# Designing a minibinder for a competence protein

The target was a competence protein from Bacillaceae, or possibly one domain of it.

Target sequence: MNLKKVTKYIVNPKTCIIYPHFDEYGNHYSIVNETDRRLIVEMSPINIIELSLLKHASSFKGAKEGARYILGNTSMNPLMINDKLGLYAIPTMSPANIECVWFMLEQYVNRIPMGKDNLHVLFKNGFTANLNISIKRFDDKLQKAFRLKKHMDDIIKSPMEYSAENEYSIVIDPNNNGYVIRENN

Starting binder sequence: SSVDTPEFLSALDDAIQGGDKEIQGMTREELEEFLRENLPDLTPEQLSRYLNFLWLAIEIARQ

Modelled complex:
């Protein structure tokens, strides 16, 4: 029995993980696990992420820049696709690498190390993925995703606190029609 | 969902790290019943997946 095939795919709240898949002709496609089904998608993993960002009125470049700003001078960062839907995508390696796997933060449950550079990752539907990554690298990426999510949650909770202004005023110099800028404290 | 409860998530994390003596001492059948009681909204297939995952964690911790 073969998996259902689709030509286009947008990540959604049921999306757990996106693997590279190469068909018999060498096409760079994906296998996607959702909570209720598995699909073959005729798009590469990075193309799925790029299209998903566009669907949510964002871009891959914009999401990368935002993640870097929030997380500091870091690379291979998780990307926020839609904070209201809880869509945070985490790459296992450089997104440019054809072996890169993407998984979704909201669907992650836990992981078990299976050797030096291998682990099993549990998702909310009970699915277990086998990933070729050290637990230390995996945990670092996971922590970045939680930091990114927390940053967005904090902005949403307290929108006035994230905005910082330096107060100043302009006062008229009564002696000769000039203006003086004073910092209010 | 029952998998999102802090109590279950904490128990799962403790079991994976080998710190929960009660879970570490369970037979596979006892573990299945524990999961069934704590995750009543899972399908039998989903429950089996959780059982396989957690049992593997227990076996690793026992080595």
């Amino acid at each position: 029995m073969n998996l259902k095939k689709v030509t286009k795919y947008i990540v959604n709240p049921k999306t757990c993980i996106i693997y590279p898949h190469f068909d018999e002709y060498g096409n760079h496609y994906s296998i996607v696990n959702e909570t209720d089904r598995r699909l073959i998608v005729e798009m590469s993993p990075i193309n799925i992420i790029e299209l998903s960002l566009l669907k949510h009125a964002s871009s891959f470049k914009g999401a990368k820049e935002g993640a870097r700003y929030i997380l500091g001078n870091t690379s291979m960062n998780p990307l926020m696709i839609n904070d209201k839907l809880g869509l945070y995508a985490i790459p296992t390696m450089s997104p440019a690498n054809i072996e890169c796997v993407w998984f979704m933060l909201e669907q992650y449950v836990n992981r078990i190390p299976m050797g030096k550079d291998n682990l099993h990752v549990l998702f909310k539907n009970g699915f277990t993925a086998n990933l070729n990554i050290s637990i230390k690298r995996f945990d670092d990426k996971l922590q970045k995703a939680f930091r990114l999510k927390k940053h967005m949650d904090d902005i949403i909770k307290s929108p006035m606190e994230y905005s910082a202004e330096n107060e100043y005023s302009i006062v008229i110099d009564p002696n000769n029609n000039g203006y003086v800028i004073r910092e209010n404290n | 969902s029952s998998v999102d409860t802090p109590e279950f998530l904490s128990a799962l994390d403790d079991a994976i790290q080998g710190g929960d003596k009660e879970i570490q001492g369970m037979t596979r059948e006892e573990l299945e019943e524990f999961l069934r009681e704590n995750l009543p909204d899972l399908t039998p297939e989903q429950l089996s997946r959780y059982l396989n995952f957690l049992w593997l964690a227990i076996e690793i911790a026992r080595q």

Every structure and outcome described here was computed, and none was confirmed by experiment.

## Helix 1 and the ends of helix 4

Round 1 evaluated leucine 9 to isoleucine with glutamine 46 to leucine, and the result was predicted to bind more tightly than the starting design, the first reference. Ile9, in helix 1, rested against the target's Val109, which Leu9 had only grazed. In helix 4, Leu46 likewise made fuller contact with the target's Asn125. The binder's Ser10 gained a hydrogen bond to the target's Val109 backbone, while its Asp4 lost a salt bridge to the target's Lys124. Closer packing may have outweighed that loss, though neither replacement could be credited alone. Both were carried forward.

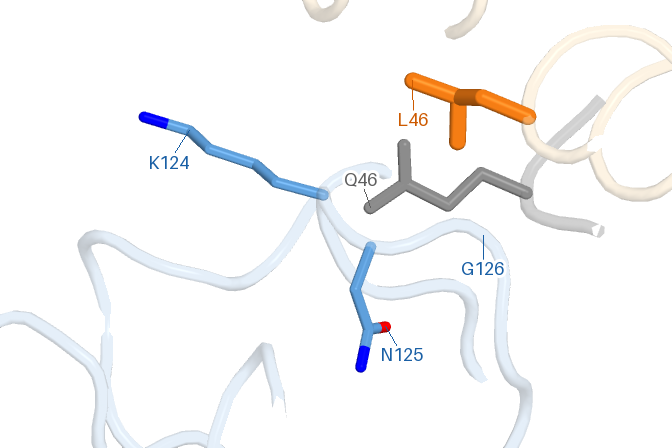
Glutamine 46 to leucine near the target's Lys124, Asn125 and Gly126, with the old side chain gray, the new one orange and target residues blue. The close-ups each come from a single predicted structure, whose polar contacts are dashed; some don't hold up in repeat predictions, and the text doesn't count them.

With aspartate 14 to glutamate and glutamine 17 to glycine in place in round 2, the target was predicted to be engaged far worse than by the reference. In helix 1, Asp14 had hydrogen-bonded to the target's Asn110, and Gln17 to the backbone of its Arg111. The variant could not be placed reliably on the target. Glutamate's extra length may have misplaced the carboxylate, while glycine removes a side chain and tends to destabilize helices.

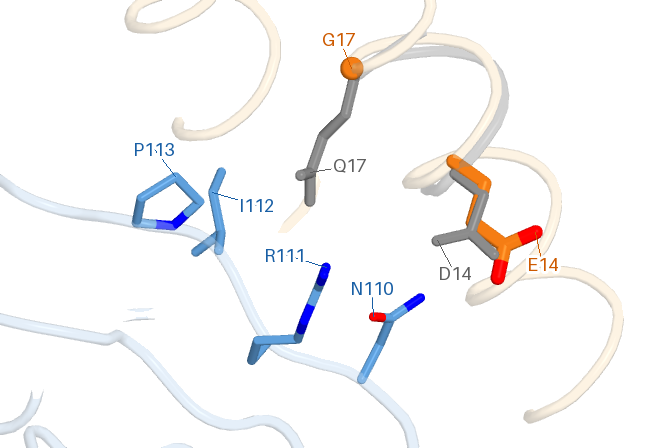
Aspartate 14 to glutamate and glutamine 17 to glycine beside the target's Asn110, Arg111, Ile112 and Pro113.

For round 3's variant, glycine 25 to alanine with isoleucine 60 to valine, predicted affinity rose relative to the reference. Position 25, in helix 2, had no lasting target contact either way. In helix 4, Ile60 had touched the target's Met114, whereas the smaller Val60 met both Met114 and Ile112. Valine may have fitted this nonpolar patch better, or alanine may have steadied its helix. The pair entered the reference.

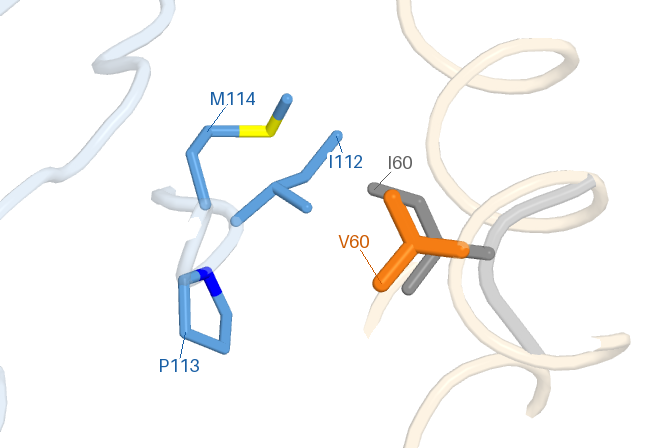
Isoleucine 60 to valine near the target's Ile112, Pro113 and Met114.

Round 4 tested isoleucine 9 to leucine with methionine 26 to phenylalanine, giving a looser predicted binder than the reference. Leu9 merely brushed the target's Val109 and Leu122, and the binder's Ser10 lost its bond to the Val109 backbone. Loop position 26 made no consistent target contact. This mirrored round 1, suggesting that isoleucine's branching near the backbone suited the site, although Phe26 could have contributed.

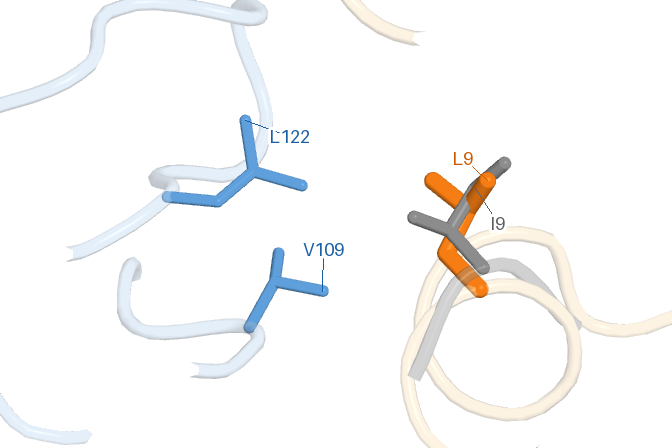
Isoleucine 9 to leucine beside the target's Val109 and Leu122.

With aspartate 13 to histidine and valine 60 to lysine in round 5, modelled engagement was far worse than the reference's. His13, in helix 1, retained aspartate's hydrogen bond to the target's Asn110 and also reached its Ile112 and Arg111 backbone. However, the binder's Gln17 lost its bond to that backbone, and its Ile9 left the target's Val109. Lys60 only skimmed the patch that valine had occupied. Histidine may have crowded its neighbors, and a charge probably suited the nonpolar patch poorly.

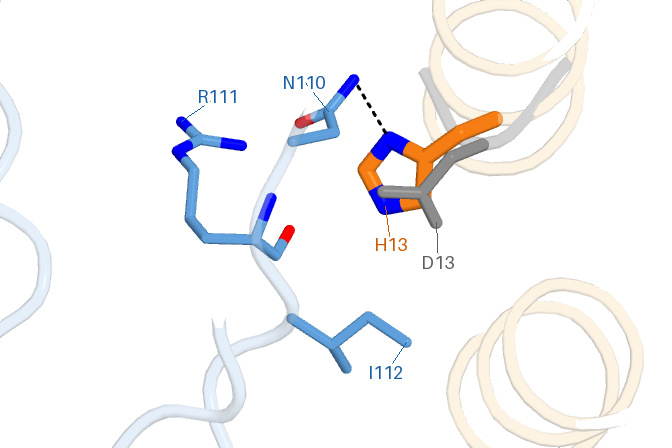
Aspartate 13 to histidine beside the target's Asn110, Arg111 and Ile112.

## The target's Asn110–Ile112 strand and Lys124–Asn125 loop

For glutamine 17 to glutamate with tyrosine 50 to phenylalanine, in round 6, predicted affinity fell far below the reference's. Glu17 formed a salt bridge with the target's Arg111 but gave up the backbone bond, since a carboxylate cannot donate hydrogen bonds as an amide does. Phe50, in helix 4, still lay against the target's Leu122 and Gly126 but, lacking a hydroxyl, lost the bond to its Lys124 backbone. Either loss could have mattered, and the salt bridge did not rescue the pair.

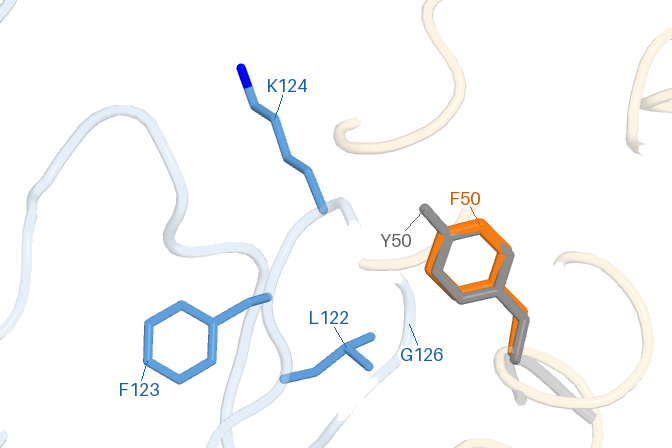
Tyrosine 50 to phenylalanine near the target's Leu122, Phe123, Lys124 and Gly126.

Round 7 evaluated aspartate 14 to serine with arginine 49 to isoleucine, and the binder was predicted to be far looser than the reference. No dependable bound arrangement emerged. Asp14 had bonded to the target's Asn110, while Arg49, in helix 4, had bonded to its Asn125 backbone and lain along Gly126 and Phe127. Serine may have been too short to replace aspartate, but the replacements were not separated.

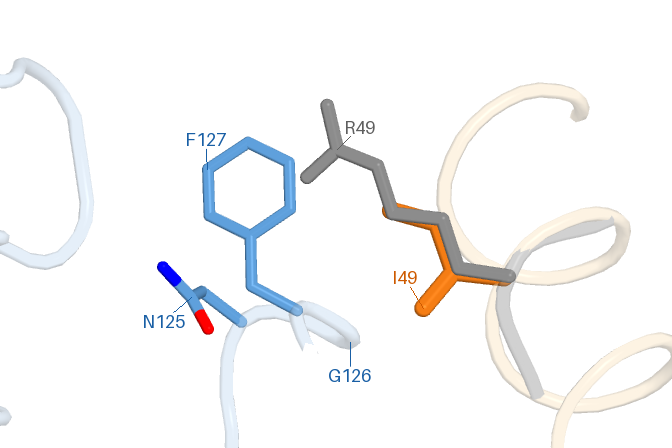
Arginine 49 to isoleucine, laid onto the earlier design's pose, near the target's Asn125, Gly126 and Phe127.

With alanine 57 to glutamine alone in round 8, predicted engagement was far worse than the reference's, and the complex was too uncertain to interpret. Ala57, in helix 4, had sat against the target's Ile112. That spot probably had little room for a longer, polar side chain.

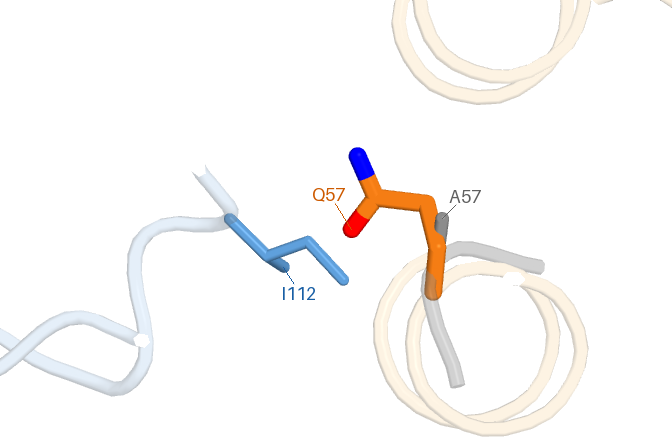
Alanine 57 to glutamine beside the target's Ile112.

## The binder loop before helix 4

For threonine 43 to serine, in round 9, predicted affinity stayed about level with the reference. Neither residue made regular contact with the target, which probably explained why losing a methyl group mattered little. Thr43 was retained.

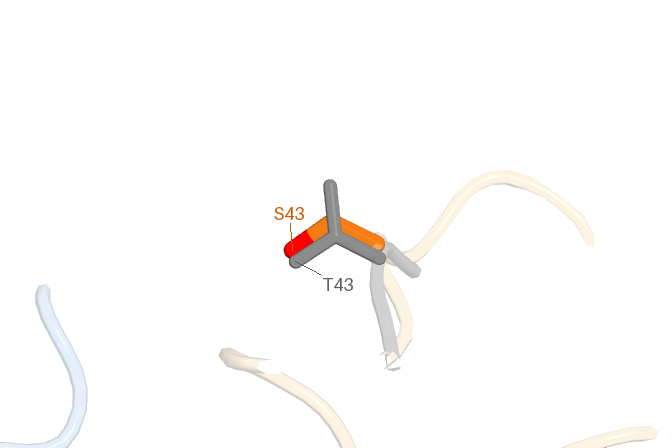
Threonine 43 to serine, with no target residue close enough to draw.

## Helix 1 along Asn110 and Arg111

Round 10 tested glutamine 17 to tyrosine, producing a far looser predicted binder than the reference. The ring leaned on the target's Pro113, and the binder's Ser10 gained a hydrogen bond to the target's Asn110, but the bond to the Arg111 backbone disappeared. Aromatic contact was apparently a poor substitute for glutamine's amide.

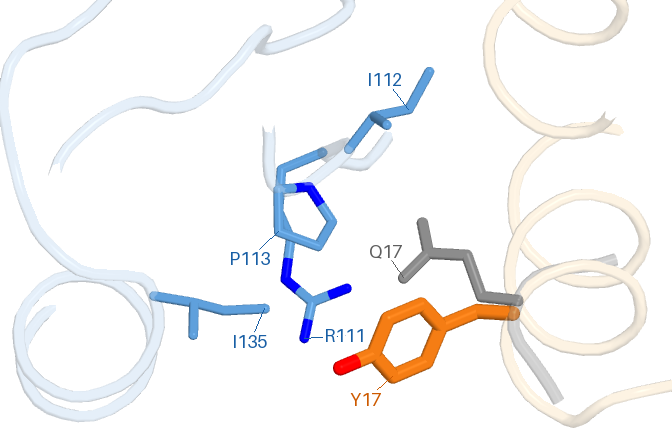
Glutamine 17 to tyrosine near the target's Arg111, Ile112, Pro113 and Ile135.

With aspartate 13 to alanine in round 11, the target was predicted to be engaged better than by the reference. Ala13 still touched the target's Asn110 but could not hydrogen-bond to it. Instead, the binder's Ser10 and Gln17 gained bonds to Asn110, and its Phe53 came into contact with it. A small, helix-favoring residue may have let these neighbors settle more closely, so giving up one bond could benefit the whole interface. Ala13 joined the reference.

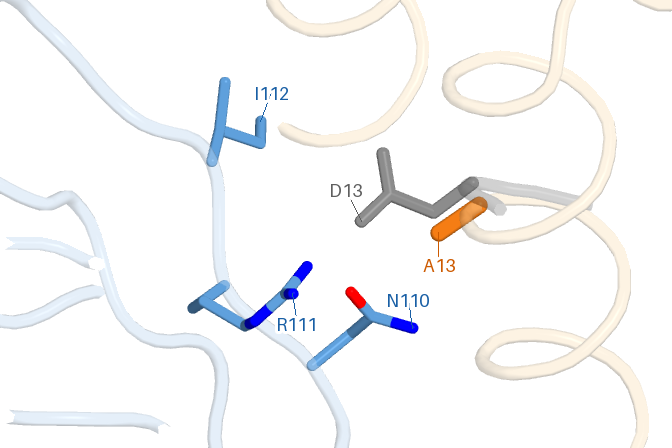
Aspartate 13 to alanine beside the target's Asn110, Arg111 and Ile112.

## Helix 4 at Asn125 and Gly126

For arginine 49 to glutamine, in round 12, predicted affinity was roughly level with the reference. Gln49 kept the contact with the target's Gly126 but lost the bond to its Asn125 backbone. Neither that bond nor the positive charge seemed essential. The reference kept Arg49.

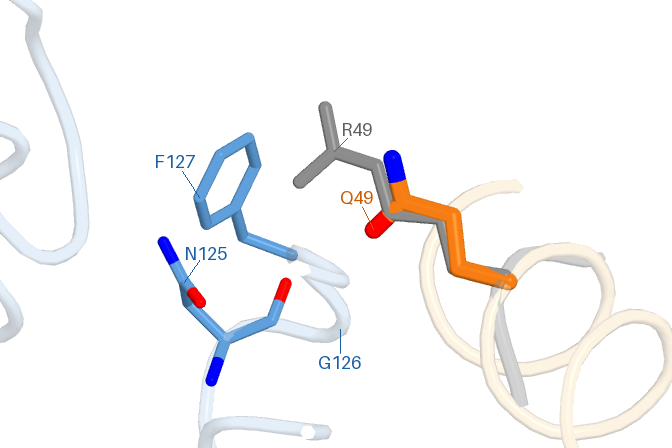
Arginine 49 to glutamine near the target's Asn125, Gly126 and Phe127.

Round 13 evaluated arginine 49 to methionine, and the binder was predicted to be about as tight as the reference, which again stayed unchanged. Met49 also met the target's Gly126 without the backbone bond. A long, flexible side chain apparently sufficed, polar or not. Round 7's decline might therefore have reflected Ser14, isoleucine's branched shape, or both.

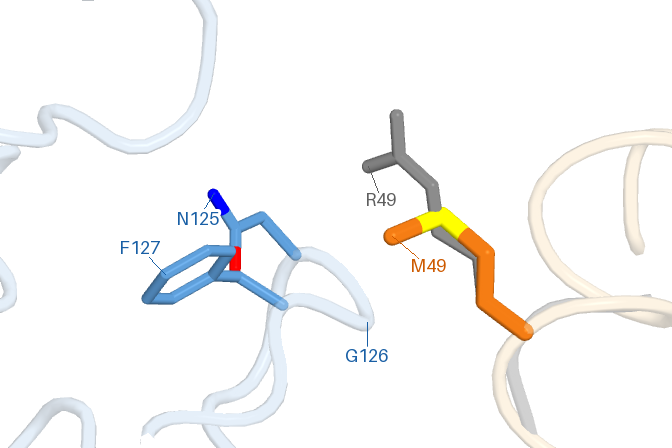
Arginine 49 to methionine near the target's Asn125, Gly126 and Phe127.

## The surface from Asn110 to Met114

With glutamine 17 to asparagine in round 14, modelled engagement was worse than the reference's. Asn17 preserved the bond to the target's Arg111 backbone but lost glutamine's other bonds to Asn110 and Arg111. The same amide on a shorter side chain probably lacked the reach, though the penalty was milder than with tyrosine.

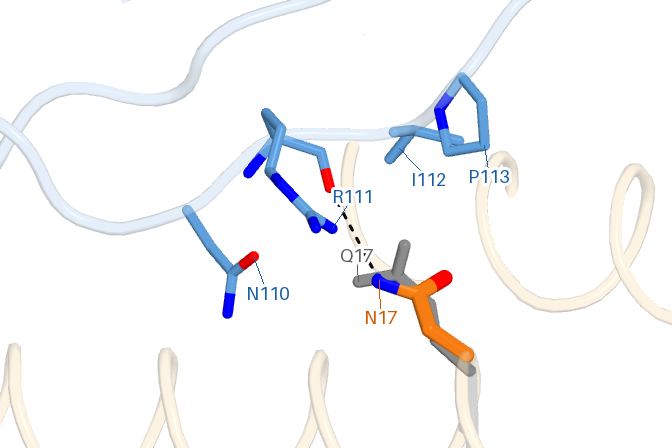
Glutamine 17 to asparagine beside the target's Asn110, Arg111, Ile112 and Pro113.

For round 15's variant, leucine 56 to isoleucine with alanine 57 to valine, predicted affinity fell relative to the reference. Leu56, in helix 4, had spanned the target's Ile112, Met114 and His120, whereas Ile56 reached only Met114. Val57 still touched the target's Ile112, which the binder's Gln17 now also met. Reduced coverage at 56 or crowding at 57 could have been responsible, and both new residues favor helices less than the originals.

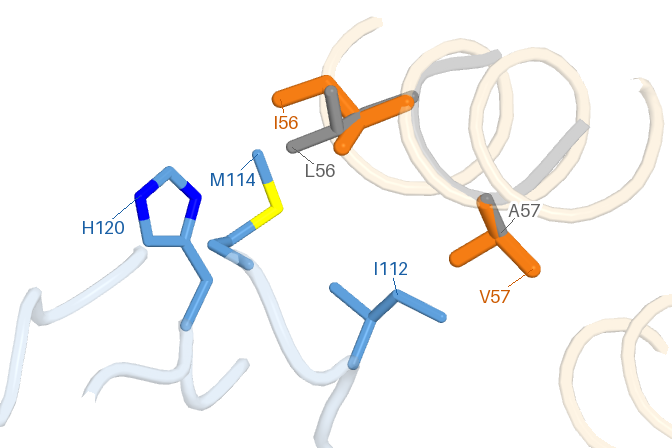
Leucine 56 to isoleucine and alanine 57 to valine near the target's Ile112, Met114 and His120.

## Around Leu122 and Lys124

Round 16 tested tyrosine 50 to aspartate, giving a far looser predicted binder than the reference, with no trustworthy placement. Tyrosine had covered the target's Leu122 and Gly126 while bonding to its Lys124 backbone. Short, charged aspartate could presumably supply neither the nonpolar surface nor the reach.

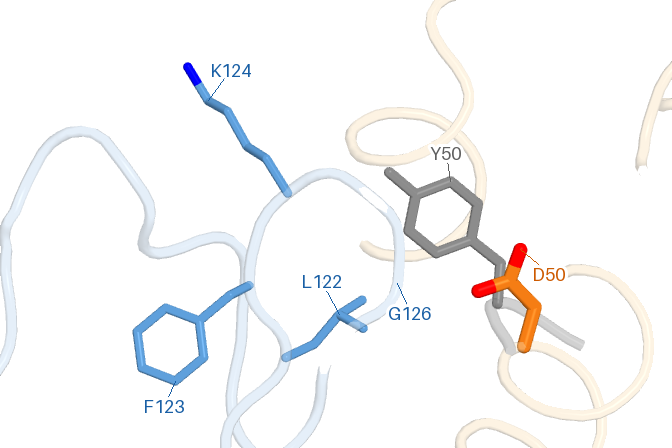
Tyrosine 50 to aspartate near the target's Leu122, Phe123, Lys124 and Gly126.

With proline 6 to alanine in round 17, the target was predicted to be engaged about as well as by the reference. Both residues, early in helix 1, touched the target's Lys124, suggesting that proline's ring was dispensable. Pro6 was retained.

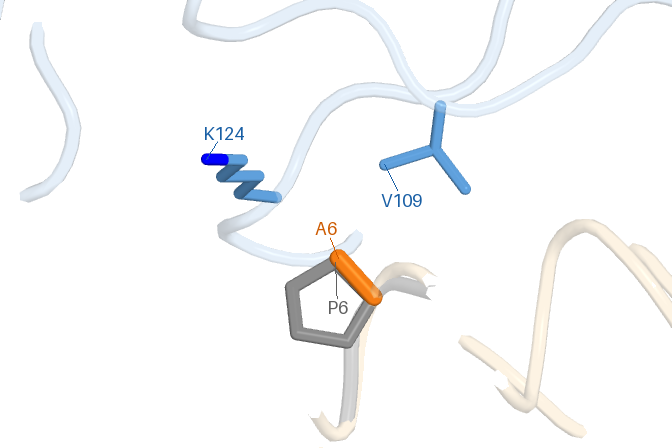
Proline 6 to alanine near the target's Val109 and Lys124.

## The complete interface

The best design came from round 11 and carried Ile9, Ala13, Ala25, Leu46 and Val60. It was predicted to bind far better than the starting design, with a confidently modelled interface.

Final binder sequence: SSVDTPEFISALADAIQGGDKEIQAMTREELEEFLRENLPDLTPELLSRYLNFLWLAIEVARQ

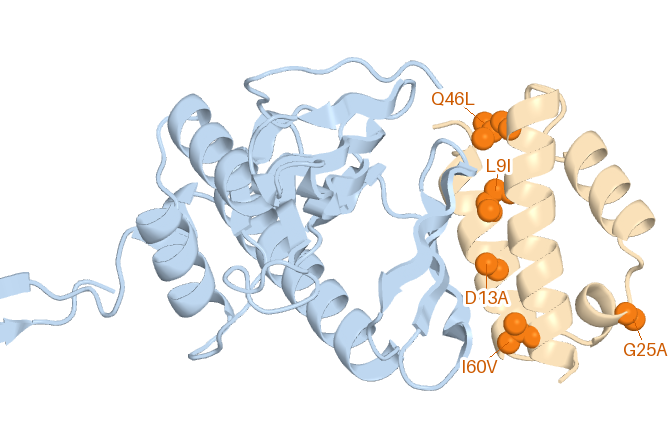
The whole final complex, with the target pale blue, the binder pale orange and side chains that differ from the start shown as orange spheres.

On helix 1, the predictions favored polar side chains converging on the target's Asn110 and Arg111: Ser10, Asp14 and especially Gln17, whose amide and length both seemed important. They favored a small alanine at 13 and, on paired evidence, isoleucine at 9 against the target's Val109. Asp14 was also only ever replaced alongside another residue.

On helix 4, they favored Tyr50 for its ring against the target's Leu122 and, less certainly, its bond to the Lys124 backbone. Binder residues Leu56, Ala57 and Val60 supplied nonpolar contacts around the target's Ile112, and Leu46 met its Asn125. The binder's Phe53 made broad contact across the site but was never varied. Binder positions 6, 43 and 49 tolerated some substitution.

The predictions argued against a shorter or aromatic side chain at binder position 17, a long polar one at 57 and aspartate at 50. Paired replacements also cautioned against glycine or glutamate at 17, bulk at 13 and charge at 60.